Working through replacements in a nanobody against a gamma-glutamylcyclotransferase family protein

The target is a gamma-glutamylcyclotransferase family protein from Rubritalea; the sequence shown may be one domain of it.

Target sequence: MFEVFVYGSLRQGASNSFRMAGAELLGPGVVSGRLYRVDWYPGIKLSNDRDDASEVIGEVYRIGDSMMAALDEYEGGEYQKKSVQVRKCENCDQAIVWEYLPATEELELIESGDWMDAESP

Starting nanobody, the first template, numbered sequentially along the chain: EVQLVESGGGVVQPGGSLRLSCVASRIDVRDSYMAWYRQTPGNQRDWLATITDSGRKNYADSVKGRFTVSRDNAKNTVYLQMNSLRPEDTALYYCRDLLTGYWGQGTLVTVSS

The predicted pose of the binder on its target:
Amino acid sequence: MFEVFVYGSLRQGASNSFRMAGAELLGPGVVSGRLYRVDWYPGIKLSNDRDDASEVIGEVYRIGDSMMAALDEYEGGEYQKKSVQVRKCENCDQAIVWEYLPATEELELIESGDWMDAESP
Amino acid sequence: EVQLVESGGGVVQPGGSLRLSCVASRIDVRDSYMAWYRQTPGNQRDWLATITDSGRKNYADSVKGRFTVSRDNAKNTVYLQMNSLRPEDTALYYCRDLLTGYWGQGTLVTVSS
């Protein structure tokens, strides 16, 4: 079993939330990082700079091996799994996140840190 | 269930000020990420400001320098101080608890000459 932090298209109410069907939702969570609009989907850049207090809102799920493999395939080669500290999740303080690898300098910053504020209908 | 009740909306002239309040129930605003949004008819809700559990404040560029978010933990209330109001600030203003996703019912602000 794995704890995963989802912050984009996999979130409840988002365009690909069906991919989390059957997973155990542990609750909301907050991760240190910056959230960017890649396209119809976002990418997180994790923060390791103590001067950058930016935070990203998401949700934590507990998933099994088969769903982990499916999500890896869905995220594809532009994302890499990282272990991160998660705040404000009652039952989980660490999770796996898919961090966006390409450069973000030309991408729109999602100022609120919440993809649900940026996702178009 | 979380309940958020906004108040303080009204009619104000351009250049004027208003302070909005959001009283929360069933959550402790001190432990959550509380945010303000606004919406005009036919448009999506726009994020304006967040106050985090540590008290850090973040603002959309469109309102930086004019709007200030704050809270009173003893009253379990979040505020939005709106200064230098413009006609384009006319909207229905909402409070939201980002961790639970609950919205308030909104309070109307009208800025008219």

Nothing here was measured at the bench: the structures and the effects on binding are all computed predictions.

We are deciding which designs to keep, so take Tyr59→Phe, a replacement in the binder's CDR2. Should this variant bind the target worse than the template? No, it is predicted to bind about the same, and the template stays as it is. The binder's Tyr59 makes only marginal contact with the target's Glu111, and Phe59 makes no lasting contact at all. Phe is Tyr without the hydroxyl group, and here that group was probably doing little for binding, so little is lost with it.

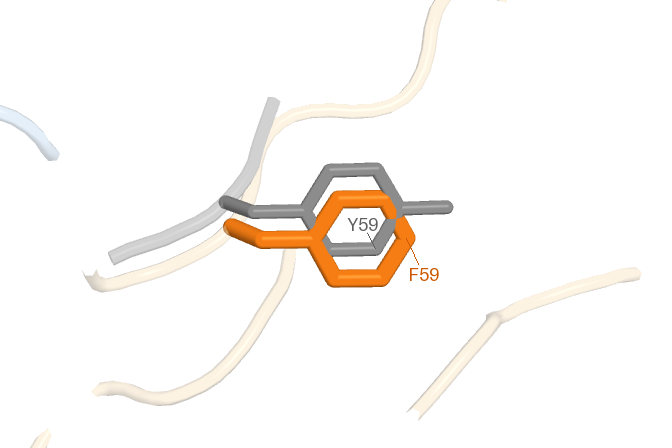
Close-up of Tyr59→Phe, with the old side chain in gray and the new one in orange; no target residue, which would be blue, is close enough to be drawn. Only one of the repeated predictions is pictured each time, with dashes for its possible hydrogen bonds; the discussion ignores those that don't recur across predictions.

At the same CDR2 position, how would Tyr59→Asn change the interaction with the target? It is predicted to strengthen it, and Asn59 is carried into the template. The new residue itself does no more than the old one, since both only graze the target's Glu111. The visible change is next door, where the side chain of the binder's Asn58 now hydrogen-bonds to the backbone of Glu111. The benefit may therefore come through the neighbor, perhaps because Asn is smaller than Tyr and crowds it less.

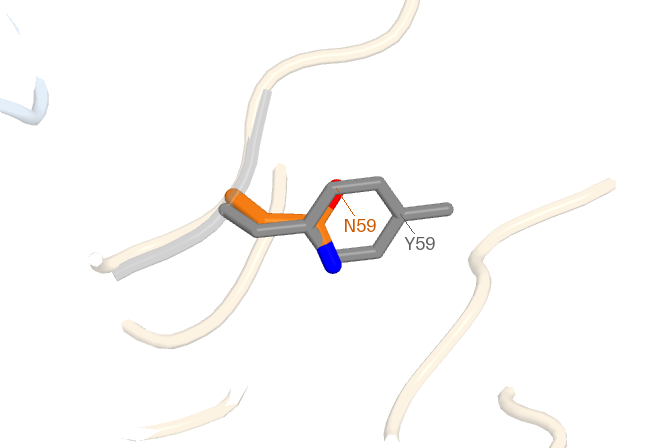
Close-up of Tyr59→Asn; no target residue is close enough to be drawn.

What is your verdict on Thr52→His, also in CDR2: a help, a hindrance, or neither for binding the target? A hindrance, and a large one by prediction, so Thr52 stays in the template. Thr52 has only a slight contact with the target's Glu55, so the loss of that contact can hardly account for the drop. The His52 variant gives no reliable modelled complex, which means there are no new contacts to read. His is bulkier than Thr and may not fit here, but the contacts cannot confirm it.

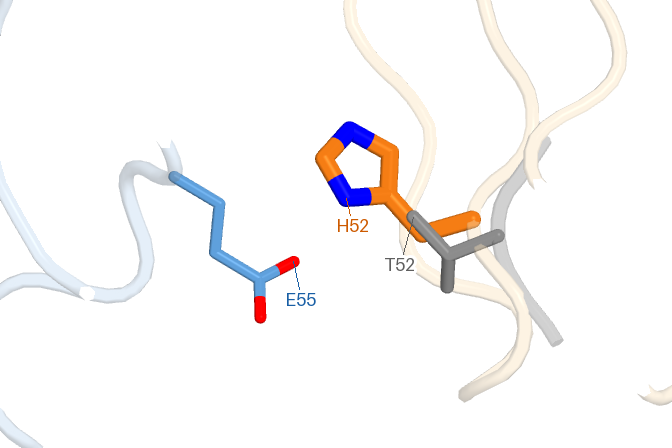
Close-up of Thr52→His, with the target's Glu55 drawn.

Next comes Asn58→Lys, at the CDR2 position beside Asn59. Should this variant bind the target worse than the template? No, it is predicted to bind far better, and Lys58 joins Asn59 in the template. Asn58 used its side chain to hydrogen-bond to the backbone of the target's Glu111. Lys58 keeps that bond and also packs against the target's Ser112. Lys is longer and positively charged, and this stretch of the target carries the acids Glu111 and Asp114, so both reach and charge probably suit the site.

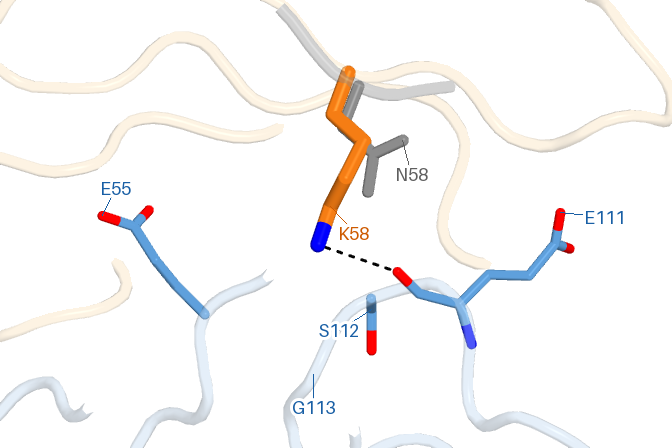
Close-up of Asn58→Lys, with the target's Glu55, Glu111, Ser112 and Gly113 drawn.

Turning to CDR3, how would Leu99→Phe change the interaction with the target? It likely wouldn't change it: predicted binding is about the same, and Leu99 stays. Leu99 rests against the target's Pro28 and Lys88. Phe99 keeps both contacts and adds Val30. Elsewhere, though, the binder's Asp31 loses its backbone hydrogen bond to Lys88, and Arg56 loses its hydrogen bond and packing at Ala53. A larger hydrophobic side chain is evidently tolerated here, and its extra contact may be offset by those losses.

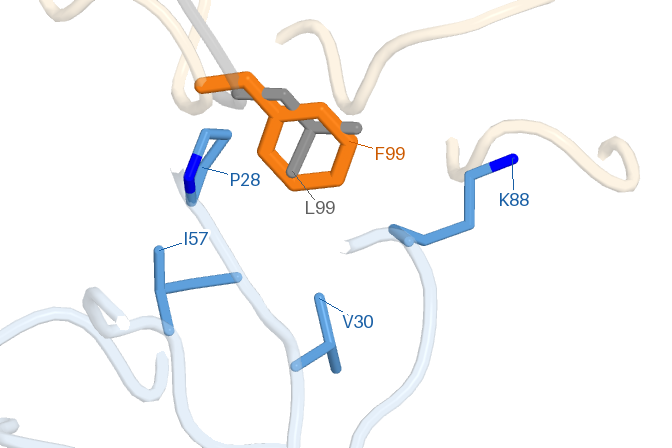
Close-up of Leu99→Phe, with the target's Pro28, Val30, Ile57 and Lys88 drawn.

Consider Arg96→Gly, at the start of CDR3. Is it a help, a hindrance, or neither for binding the target? A hindrance: predicted binding is far worse, and Arg96 stays in the template. Arg96 forms salt bridges with two target acids, Asp114 and Asp117. Gly96 has no side chain to replace them and keeps no stable contact, while the binder's Asp61 also loses its packing on Glu111. The likeliest reason for the drop is the loss of a positive charge that faced two negative ones.

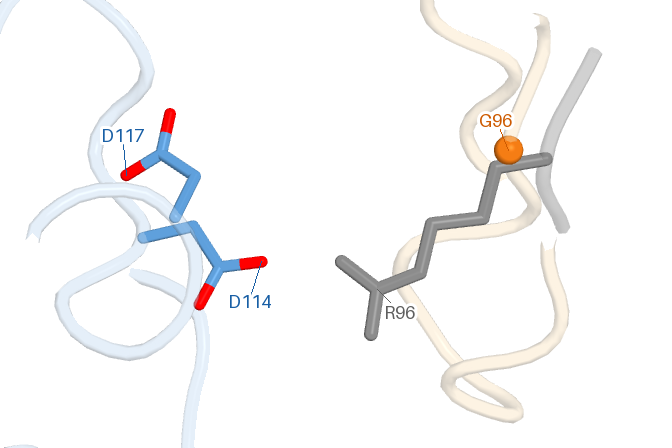
Close-up of Arg96→Gly, with the target's Asp114 and Asp117 drawn.

Back in CDR2, Lys58→Ser puts a small, neutral residue where the template has Lys. Should this variant bind the target worse? Yes, far worse by prediction, so Lys58 stays. Lys58 hydrogen-bonds to the backbone of the target's Glu111 and packs on Ser112, whereas Ser58 holds on to neither. Ser is polar, so polarity alone does not seem to be enough here; the side chain probably also needs length, charge or both.

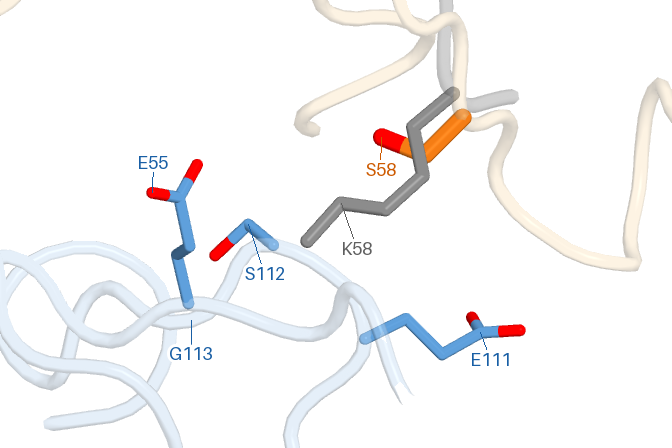
Close-up of Lys58→Ser, with the target's Glu55, Glu111, Ser112 and Gly113 drawn.

How would Arg56→Thr, another CDR2 replacement, change the interaction with the target? It likely wouldn't: the variant is predicted to bind about as well as the template, which keeps Arg56. On paper Arg56 looks busy, with a salt bridge to the target's Glu55, a hydrogen bond to the backbone of Ala53 and packing on Ala53. Thr56 keeps none of this. The inference is that these contacts add little to predicted binding, even though they include a pair of opposite charges.

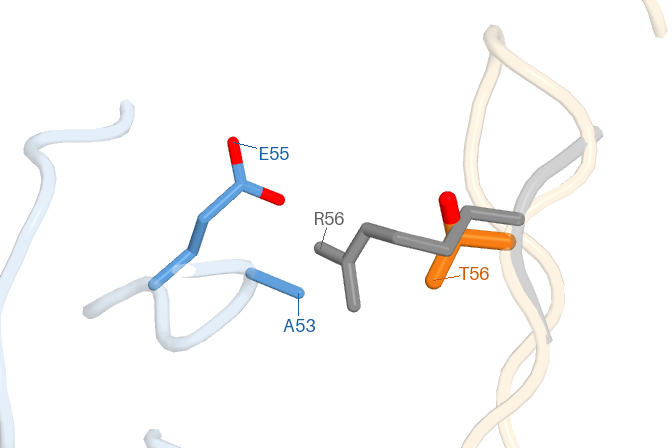
Close-up of Arg56→Thr, with the target's Ala53 and Glu55 drawn.

Your verdict, please, on Leu99→Ala in CDR3: a help, a hindrance, or neither for binding the target? A hindrance, with predicted binding far worse, so Leu99 stays. Leu99 lies against the target's Pro28 and Lys88. The Ala99 variant yields no trustworthy modelled complex, so its own contacts cannot be described. Ala is still hydrophobic but much smaller, and it probably offers too little surface to do the work of Leu.

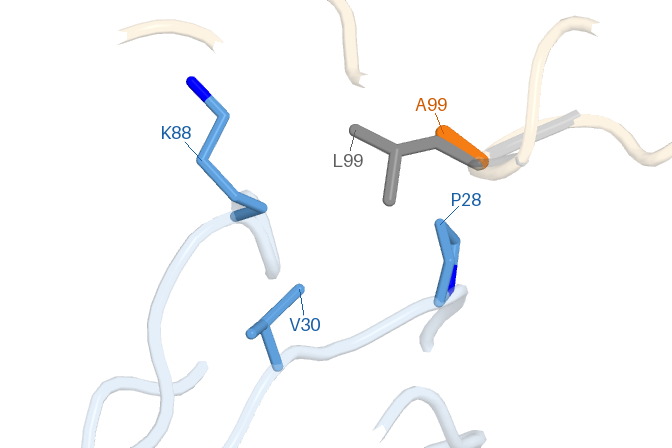
Close-up of Leu99→Ala, the variant laid onto the earlier design's pose, with the target's Pro28, Val30 and Lys88 drawn.

At the same position, Leu99→Asn brings in a polar side chain of middling size. Should this variant bind the target worse than the template? Yes, it is predicted to bind far worse, and the template is unchanged. The contacts at stake are again those of Leu99 with the target's Pro28 and Lys88, and again the model settles on no dependable complex. Asn is closer to Leu in size than Ala is, so polarity is the likelier problem here.

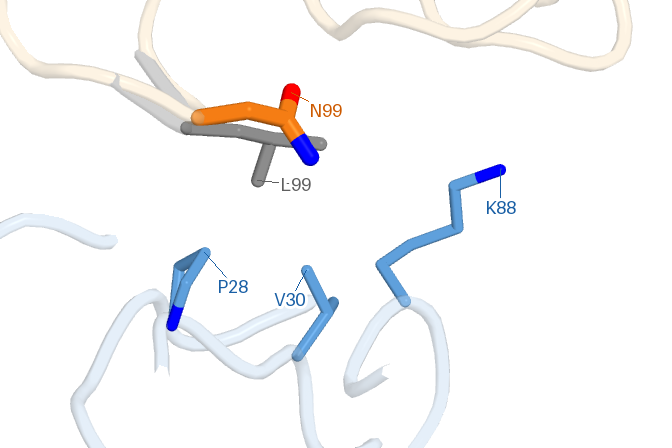
Close-up of Leu99→Asn, the variant laid onto the earlier design's pose, with the target's Pro28, Val30 and Lys88 drawn.

How would Lys58→Phe, which trades a charged CDR2 side chain for an aromatic one, change the interaction with the target? It is predicted to weaken it greatly, so Lys58 stays. Lys58 supplies a side-chain hydrogen bond to the backbone of the target's Glu111 and packing on Ser112. Phe58 gives no complex the model can be sure of. Phe is large but has neither a charge nor a hydrogen-bonding group, so bulk alone probably cannot stand in for Lys beside these polar and acidic residues.

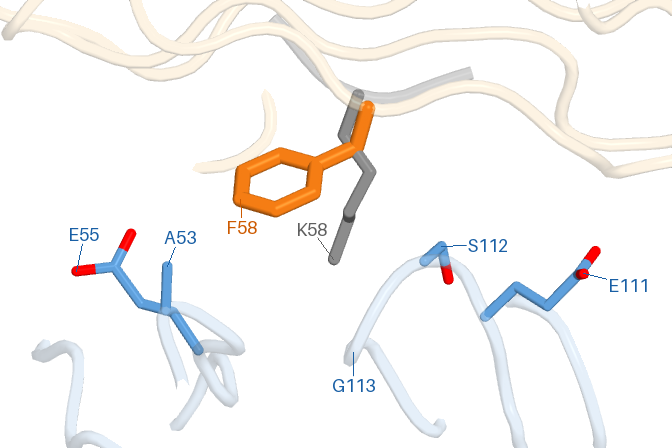
Close-up of Lys58→Phe, with the target's Ala53, Glu55, Glu111, Ser112 and Gly113 drawn.

Now Arg56→Gln in CDR2, which removes the charge but keeps a fairly long polar side chain. Is it a help, a hindrance, or neither for binding the target? A hindrance: predicted binding is far worse, and Arg56 stays. Gln56 keeps only a faint contact with the target's Ala53, losing the salt bridge to Glu55 and the hydrogen bond to the Ala53 backbone. Those losses cannot be the explanation, because Thr56 lost just as much at no predicted cost. The contacts leave this result unexplained.

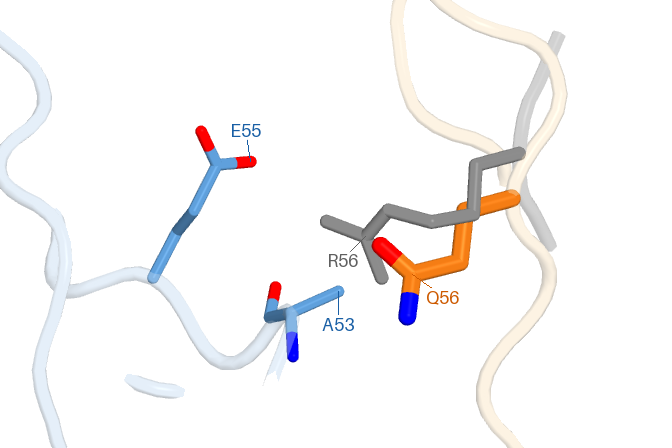
Close-up of Arg56→Gln, with the target's Ala53 and Glu55 drawn.

In CDR3, Leu98→Val swaps one hydrophobic side chain for a slightly smaller one. Should this variant bind the target worse than the template? No, it is predicted to bind better, and Val98 joins Lys58 and Asn59 in the template. Leu98 only skims the target's Ile57. Val98 packs on it properly, and the neighboring Leu99 now reaches Ile57 as well. The gain plausibly comes from better hydrophobic contact around Ile57.

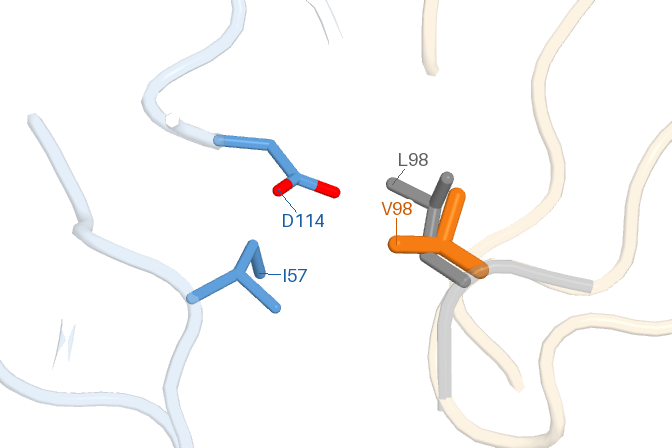
Close-up of Leu98→Val, with the target's Ile57 and Asp114 drawn.

How would Val98→Tyr change the interaction with the target? It is predicted to weaken it greatly, so Val98 stays. Judged by its own contacts, Tyr98 looks attractive: it still packs on the target's Ile57, adds packing on Asp114 and forms a hydrogen bond to Asp117. Yet the binder's Lys58 loses its hydrogen bond to the backbone of Ser112, and Leu99 loses its packing on Ile57. The larger aromatic side chain may disturb its neighbors more than its new contacts repay.

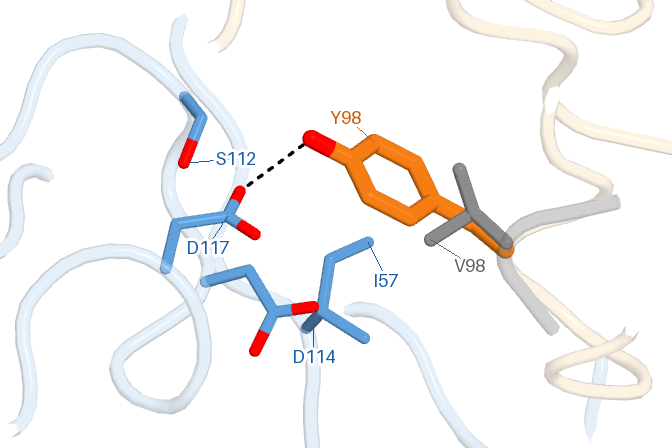
Close-up of Val98→Tyr, with the target's Ile57, Ser112, Asp114 and Asp117 drawn.

Is Arg56→Leu, a hydrophobic replacement in CDR2, a help, a hindrance, or neither for binding the target? Neither, really: predicted binding is about the same, and Arg56 stays. In the current template Arg56 only packs on the target's Ala53, and Leu56 does the same. The binder's Leu99 also picks up a contact with Val30, with no clear benefit. A hydrophobic side chain beside Ala53 is apparently as acceptable as the charged one.

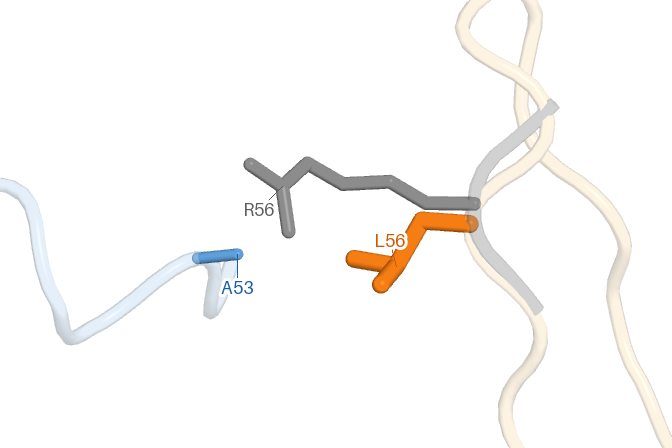
Close-up of Arg56→Leu, with the target's Ala53 drawn.

Finally for CDR3, should the Leu99→Ser variant bind the target worse than the template? Yes, far worse by prediction, so Leu99 stays. In this template Leu99 packs on the target's Pro28, Ile57 and Lys88. With Ser99 the model reaches no firm complex. Ser is both small and polar, and the likely reason for the drop is that it cannot replace Leu's hydrophobic surface.

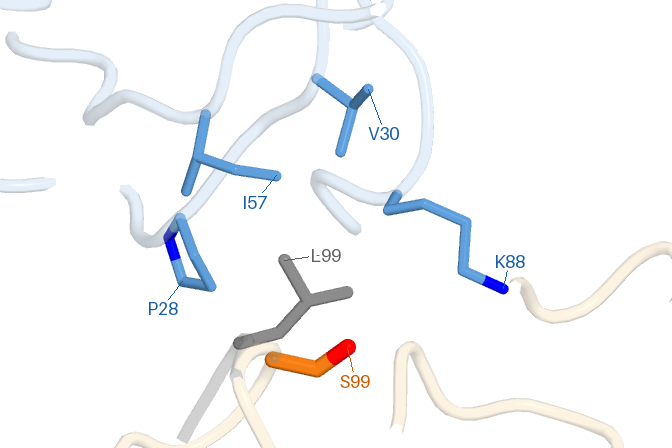
Close-up of Leu99→Ser, the variant laid onto the earlier design's pose, with the target's Pro28, Val30, Ile57 and Lys88 drawn.

The best design overall is therefore the template carrying Asn58→Lys, Tyr59→Asn and Leu98→Val, and it is predicted to bind far better than the starting nanobody.

Best design: EVQLVESGGGVVQPGGSLRLSCVASRIDVRDSYMAWYRQTPGNQRDWLATITDSGRKKNADSVKGRFTVSRDNAKNTVYLQMNSLRPEDTALYYCRDVLTGYWGQGTLVTVSS

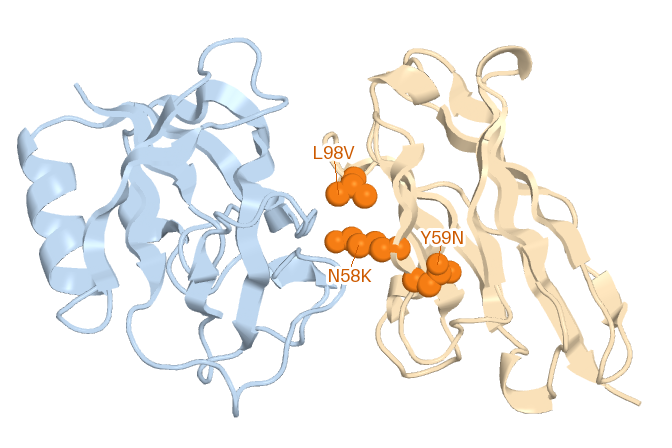
The whole complex, with the target in pale blue, the binder in pale orange, and the side chains that differ from the start as orange spheres.

What does this target want from a binder? The predictions favor positive charge facing its acidic residues. Arg96 pairs with the target's Asp114 and Asp117, and its one replacement, Gly, is costly. Position 58, beside Glu111 and Ser112, favors Lys: Asn is weaker, and Ser and Phe are far worse than Lys, so neither polarity nor bulk suffices alone.

Position 99 needs a sizeable hydrophobic side chain against Pro28, Ile57 and Lys88. Leu and Phe serve about equally well, while Ala, Asn and Ser all fail in the predictions. Position 98 favors compact Val against Ile57; Leu is somewhat weaker, and Tyr is far worse despite its extra contacts.

Other positions call for more caution. At 59, Asn is favored over Tyr and Phe, perhaps through its effect on position 58. At 56, Arg, Thr and Leu are about equal but Gln is far worse, for no visible reason. At 52, His is best avoided, though nothing else was tried. The binder's Tyr33, Tyr37, Trp47 and Asp53 also touch the target, Asp53 through a salt bridge to Lys88, but they were never replaced, so keeping them is a sensible default and not a tested lesson.

The broader habit to learn is to judge a replacement by what happens to the whole interface. Tyr98 gained contacts and lost predicted binding, while Thr56 lost contacts and held steady.